Minibinder replacements against a DUF1311 domain-containing protein

The starting design is a 67-residue helical minibinder that rests its first and third helices against a mostly helical site on its target, a DUF1311 domain-containing protein from Massilia atriviolacea. All structures and binding outcomes here come from computation rather than measurement.

Target sequence: MNVPAMKYLLLSIALFAGAAARAEPPMSESMIRAVATKMGTTPAEVRRRIGADRCERVVDEMIGCSTVYLRANEIRMEEQLARAQQRLPDAKEREKLDRAQQAWIAFRDASCAYQERAHAGRTAYPLMETACQSLMTEERTRTLRGYADCRSQGC

Starting design: MTRLERRERVLDYLRDEYAPKLGTKKAAEKAIEGLDELVETVRRNPSMPSEAYWKAIFRVLRRAERA

Modelled complex:
């Protein structure tokens, strides 16, 4: 076994690693536009906030970055809510789901403010609150997807 | 400044300036321990997405307050 075989092995590993190694998770252009709309800003500003050079430099920029990811999670949740409502034939049932969702949003916000209260008034508090909301929103999205995917009347 | 150097500077700030002032000594000690572990994690995972990174910070600090 000599040096030329080692060169081919290293090249092959680099090609596979390069093909699989995206440094940042891709946010689709359609999601970037949707987040910008939801936040009342531009797609360029959304891209700026989630750039690695901005999202990892200081805690304050991490707060701006994490807010973008929270809005993306909320859009994903809203997509599952819409799917769940489309499967309900009765307007009264759709209205009940809408009320449950509105109550859940209020609960999320209050719950995260309470859970992260030890950080209130300190530099990491907005990050703690935003991350709490983001994780709760991911959980709610799974529940709503279950409603949307349900094949029975009792979902 | 490299991505790792930026991440380490934020974690150093949290470890040295932020965590010692948590509400209890136990929470401060647990937060410092978790932040030290997170430094090693980011060193081993240079392609860690930014979202995973700031979520890891959150989990360290939350877990420390619940200890």
């Amino acid at each position: 076994m000599n040096v030329p075989a080692m060169k081919y092995l290293l090249l092959s590993i680099a090609l596979f690693a390069g093909a699989a190694a995206r440094a940042e998770p891709p946010m689709s252009e359609s999601m970037i536009r949707a987040v910008a709309t939801k936040m009342g800003t531009t797609p360029a500003e959304v891209r700026r906030r989630i750039g690695a050079d901005r999202c990892e430099r200081v805690v304050d920029e991490m707060i701006g970055c994490s807010t973008v990811y929270l809005r993306a999670n909320e859009i994903r949740m809203e997509e599952q809510l819409a799917r769940a409502q489309q499967r309900l034939p009765d307007a009264k049932e759709r209205e009940k789901l809408d009320r449950a969702q509105q109550a859940w949003i209020a609960f999320r916000d209050a719950s995260c403010a309470y859970q992260e209260r030890a950080h209130a008034g300190r530099t990491a508090y907005p990050l703690m609150e935003t991350a709490c909301q983001s994780l709760m929103t991911e959980e709610r999205t799974r529940t709503l997807r279950g409603y949307a995917d349900c094949r029975s009347q009792g979902c | 400044m490299t991505r790792l150097e930026r991440r380490e500077r934020v974690l150093d700030y949290l470890r040295d300036e932020y965590a010692p002032k948590l509400g209890t000594k136990k929470a401060a000690e647990k937060a410092i321990e978790g932040l030290d572990e997170l430094v090693e994690t980011v060193r081993r995972n240079p392609s860690m997405p930014s979202e995973a990174y700031w979520k890891a910070i959150f989990r360290v600090l939350r877990r420390a307050e619940r200890a």

On the binder's first helix, R3 and R7 form salt bridges with target E56, while Y18 hydrogen-bonds to target H119 and R122. On its third helix, W54 and F58 cover a largely hydrophobic patch that includes target Y69, L127, M128 and L135. Each design is built from the current lead, initially this one, and compared with it.

Replacing E with R at position 51, on the third helix, leaves predicted binding about the same. The glutamate lies against target Y69, near the like charge of target E138. Arginine keeps the Y69 contact and adds a salt bridge and hydrogen bond to target E24, but the better charge match brings no evident gain and is not kept.

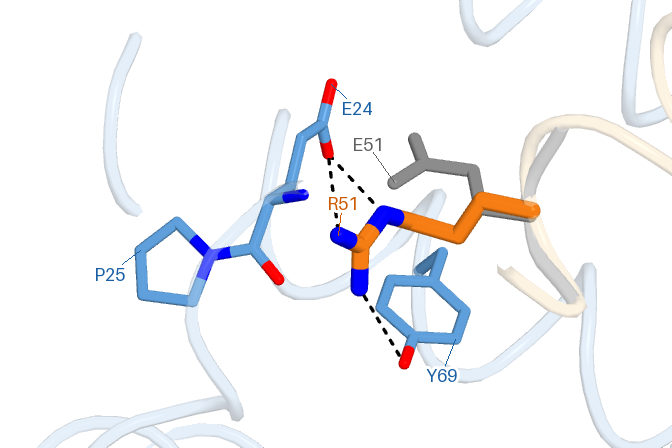
E to R at position 51 with target E24, P25 and Y69, the old binder overlaid on the new pose (old side chain gray, new orange, target blue). Here and below, any dashes link polar atoms that lie close in one sampled model; a bond that most other predictions lack is treated as absent in the text.

Changing S to M at position 50, also on the third helix, is predicted to weaken binding. Serine touches target C55 and hydrogen-bonds to target E56. Methionine reaches further, to target E24 and Y69, but cannot make that bond. The binder shifts and its R3 loses the salt bridge to E56, suggesting that the longer side chain fits poorly.

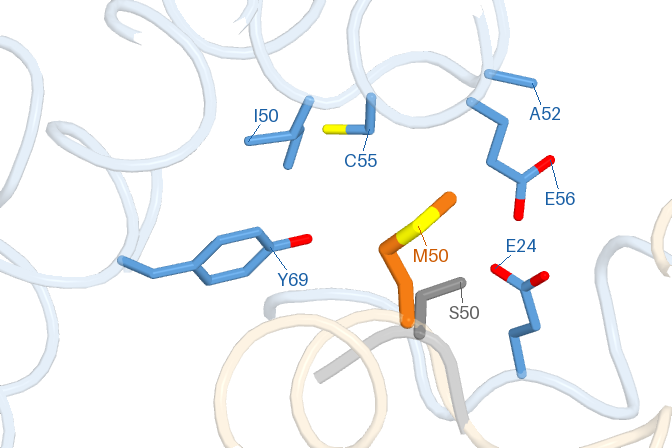
S to M at position 50 with target E24, C55, E56 and Y69, the old binder overlaid on the new pose.

Y to T at position 18 is predicted to weaken binding greatly. Tyrosine lies against target H119, R122 and A124, whereas threonine only grazes H119 and A124 and loses the hydrogen bonds. It is probably too short to span the gap.

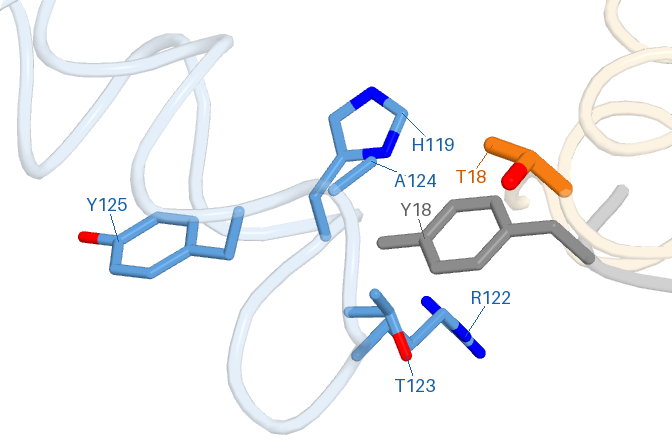
Y to T at position 18 with target H119, R122 and A124.

Together, W to Y at position 54 and E to M at position 65 are predicted to weaken binding. Tyrosine retains tryptophan's contacts with target S66, Y69, L127 and A131, while methionine loosens glutamate's contact with target A118. Binder R62 also loses its salt bridge to target E116. Either replacement could be responsible.

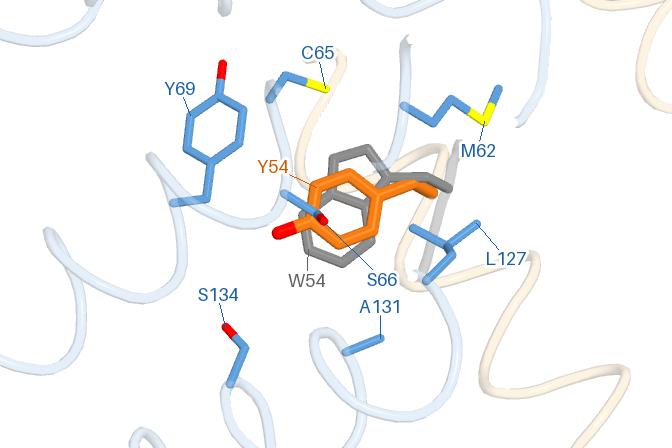
W to Y at position 54 with target S66, Y69, L127 and A131.

With L to H at position 14, on the first helix, binding is predicted to weaken sharply, and the binder cannot be placed reliably. Leucine only brushes target V59, so its contacts do not explain the result. A polar ring may disturb the binder's own packing.

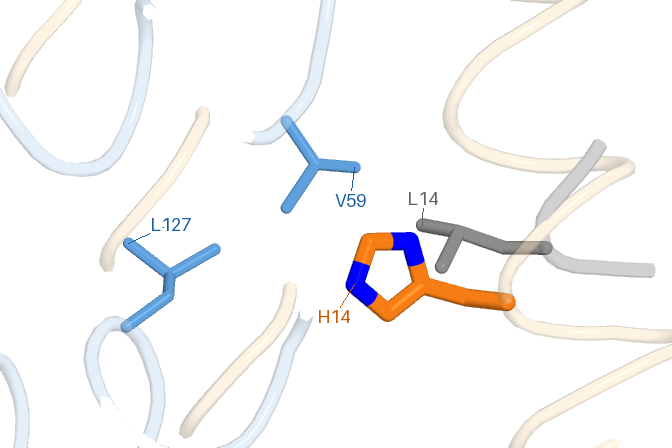
L to H at position 14 with target V59 and L127.

The design combining R to E at position 3 with E to K at position 51 is predicted to bind far more weakly, with no dependable placement on the target. Binder R3 had paired with target E56, which a glutamate would be expected to repel. The lysine, replacing a residue beside target Y69 and E138, may also contribute.

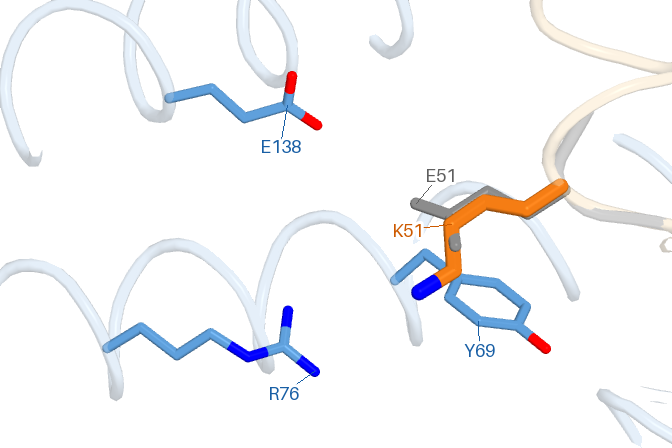
E to K at position 51 with target Y69, R76 and E138, the variant overlaid on the earlier design's pose.

Y to E at position 53 plus R to G at position 66, both on the third helix, is predicted to weaken binding severely and leaves the binder's position uncertain. The pair removes a ring lying against target E56 and M62 and a hydrogen bond to target Q115. An acid near E56 and a helix-loosening glycine are both plausible causes.

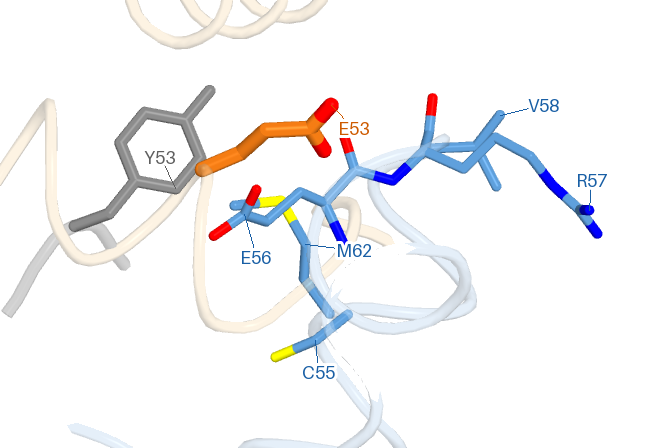
Y to E at position 53 with target C55, E56 and M62, the variant overlaid on the earlier design's pose.

I to V at position 57 with R to F at position 59, again on the third helix, is predicted to strengthen binding. Valine keeps isoleucine's contact with target M62 and adds target L127. Phenylalanine settles against target L135, which arginine hardly reached. Both suit this nonpolar surface, though their contributions cannot be separated. This design becomes the current lead.

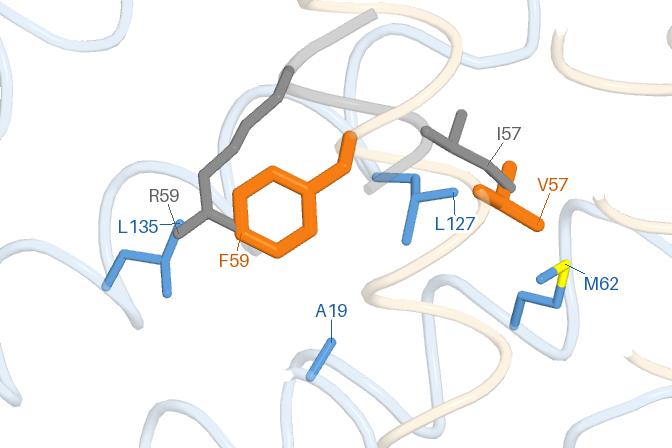
I to V at position 57 and R to F at position 59 with target M62, L127 and L135.

Pairing R to D at position 6 with Y to V at position 18 is predicted to weaken binding substantially. Arginine lies along target D53, E56 and R57, and aspartate keeps only R57. Valine gives up tyrosine's hydrogen bonds and just skims target T123 and A124. This echoes the threonine result, although the added acid may hurt too.

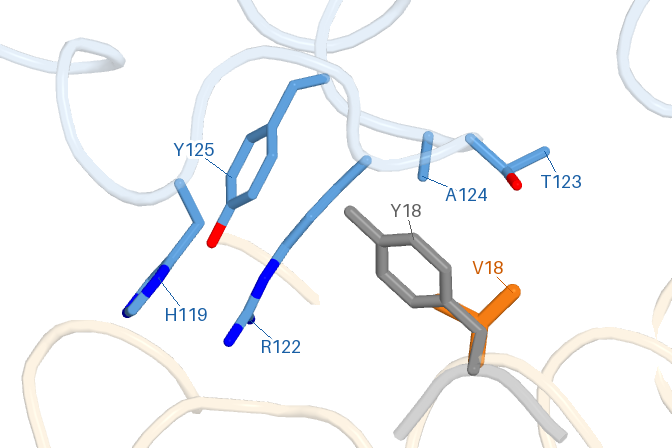
Y to V at position 18 with target H119, R122, T123 and A124.

Predicted binding is essentially unchanged by R to K at position 3 with E to D at position 51. Lysine still touches target E56, without the salt bridge. Aspartate stays against target Y69 and sits near the like charge of target E24. That particular salt bridge appears dispensable, and the current lead stands.

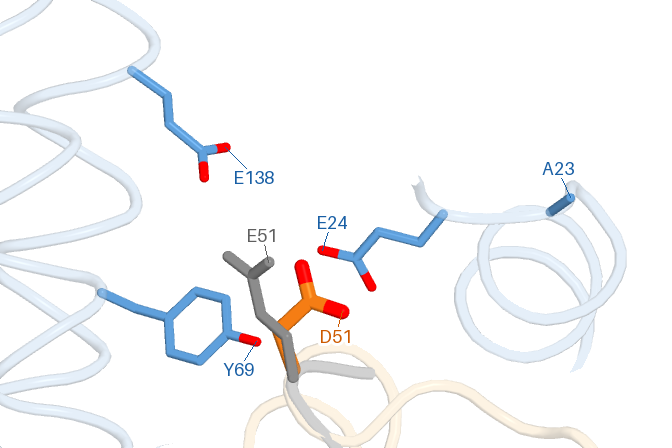
E to D at position 51 with target E24, Y69 and E138.

R to K at position 7 is predicted to strengthen binding greatly. Both side chains lie against target E56 and form a salt bridge with it. Elsewhere, binder Y18 loses its backbone hydrogen bond to target R122, and binder V57 leaves target M62. The contacts do not explain the gain, but this design is now the current lead.

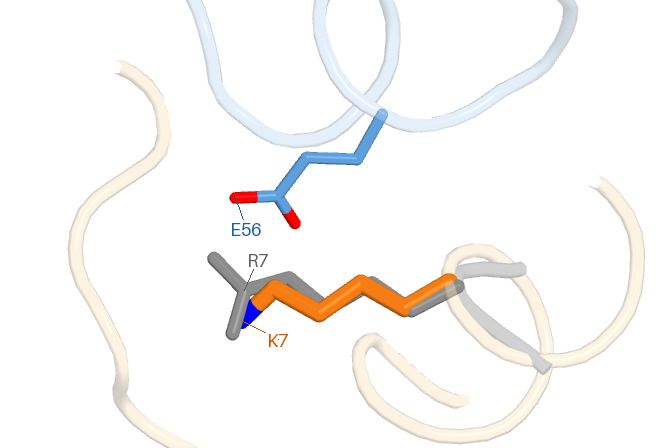
R to K at position 7 with target E56.

When E to I at position 51 accompanies Y to T at position 53, binding is predicted to weaken considerably. Isoleucine keeps the contact with target Y69 and removes a charge near target E24 and E138. Threonine loses tyrosine's contact with target E56 and scarcely reaches target M62. The missing ring is a likely cause, though it is not tested alone.

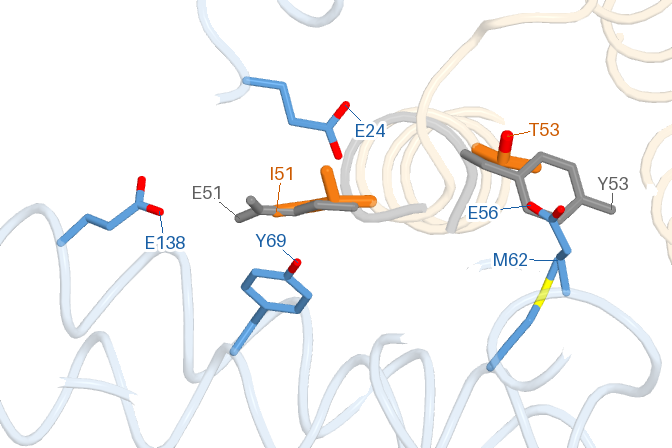
E to I at position 51 and Y to T at position 53 with target E56, M62 and Y69.

S to Y at position 50 with R to Q at position 62 is predicted to weaken binding markedly. Tyrosine trades serine's hydrogen bond to target E56 for one to the backbone of target M62, and the binder shifts, as it does with methionine. Glutamine hydrogen-bonds to target E116, but arginine's salt bridge there and its bond to target Q115 are gone. Added bulk and lost charge could both matter.

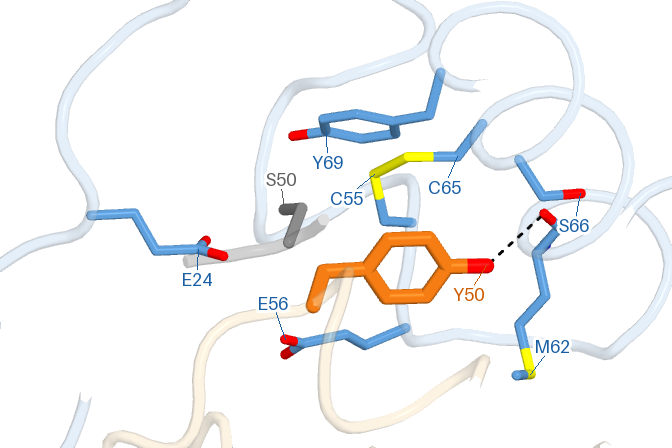
S to Y at position 50 with target C55, E56, M62 and C65.

A design with E to I at position 37, on the second helix, and E to K at position 51 is predicted to bind much more weakly. Glutamate 37 hardly meets target L9, while isoleucine nestles against target L9, L10 and I13. Lysine stays beside target Y69 and forms a salt bridge with target E24. These favorable-looking contacts leave the loss unexplained.

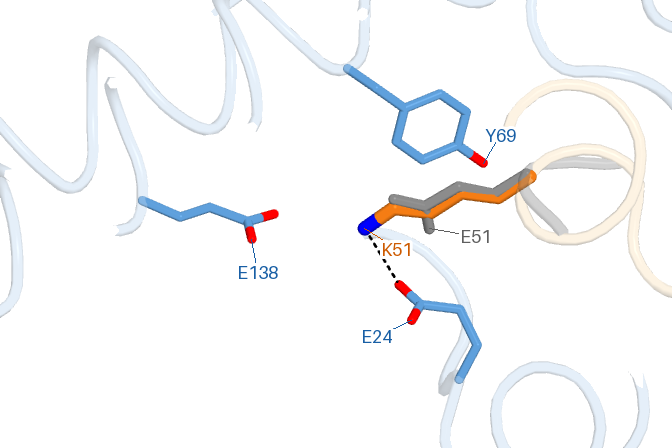
E to K at position 51 with target E24, Y69 and E138.

Combining Y to V at position 18 with S to A at position 50 is predicted to weaken binding heavily. Of tyrosine's contacts, valine retains only a faint one with target A124, and binder Y13 loses its hydrogen bond to target T123. Alanine still touches target C55 and E56 but lacks serine's hydroxyl. Both replacements remove hydrogen bonds, so either may contribute.

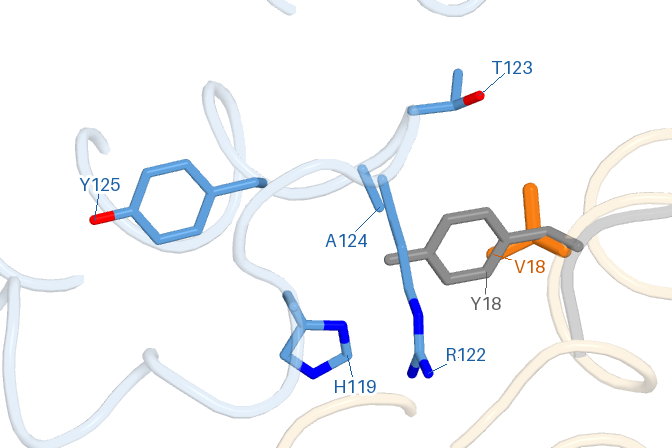
Y to V at position 18 with target H119, R122, T123 and A124.

L to M at position 22, in a loop, with W to F at position 54 is predicted to strengthen binding. Methionine, like leucine, only grazes target H119 and R122. Phenylalanine keeps tryptophan's contacts with target M62, S66, Y69 and L127, loses A131 and gains C55 and C65. Binder Y18 also regains its backbone bond to target R122. The smaller, wholly nonpolar ring may fit better, but neither replacement is isolated. Both are kept.

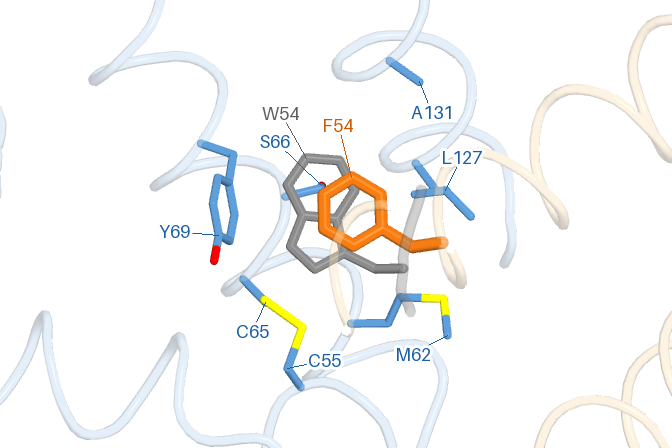
W to F at position 54 with target C55, M62, C65, Y69 and L127.

This is the best design overall, with a confidently modelled interface and much stronger predicted binding than the start. It carries K7, M22, F54, V57 and F59.

Final design: MTRLERKERVLDYLRDEYAPKMGTKKAAEKAIEGLDELVETVRRNPSMPSEAYFKAVFFVLRRAERA

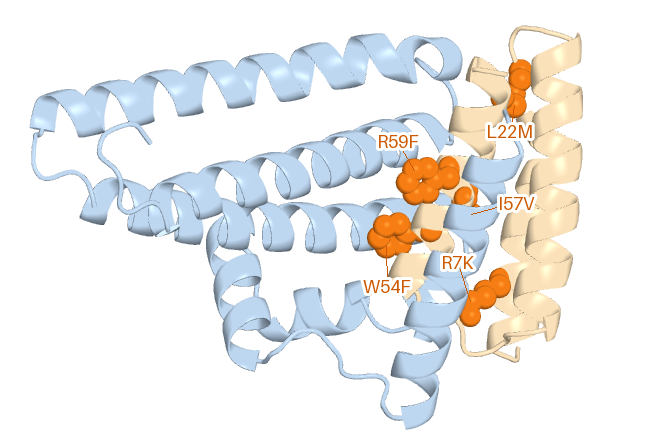
The whole final complex, target pale blue and binder pale orange, with side chains that differ from the start as orange spheres.

The predictions favor a nonpolar third-helix face, with binder F54, V57, F58, F59 and L61 covering the target surface from M62 and Y69 to L127, M128 and L135. Around target E56, they favor lysine at binder position 7, a positive charge at 3, a small hydrogen-bonding serine at 50 and tyrosine at 53. Binder Y18 supplies reach and hydrogen bonds near target H119 and R122, and binder R62 complements target E116.

They disfavor short side chains at binder position 18, histidine in place of leucine at 14 and bulk at 50. Acids near target E56 and loss of the ring at binder position 53 also look unfavorable, though that evidence comes only from paired replacements. Improving the charge match at binder position 51 brings no predicted benefit in these designs.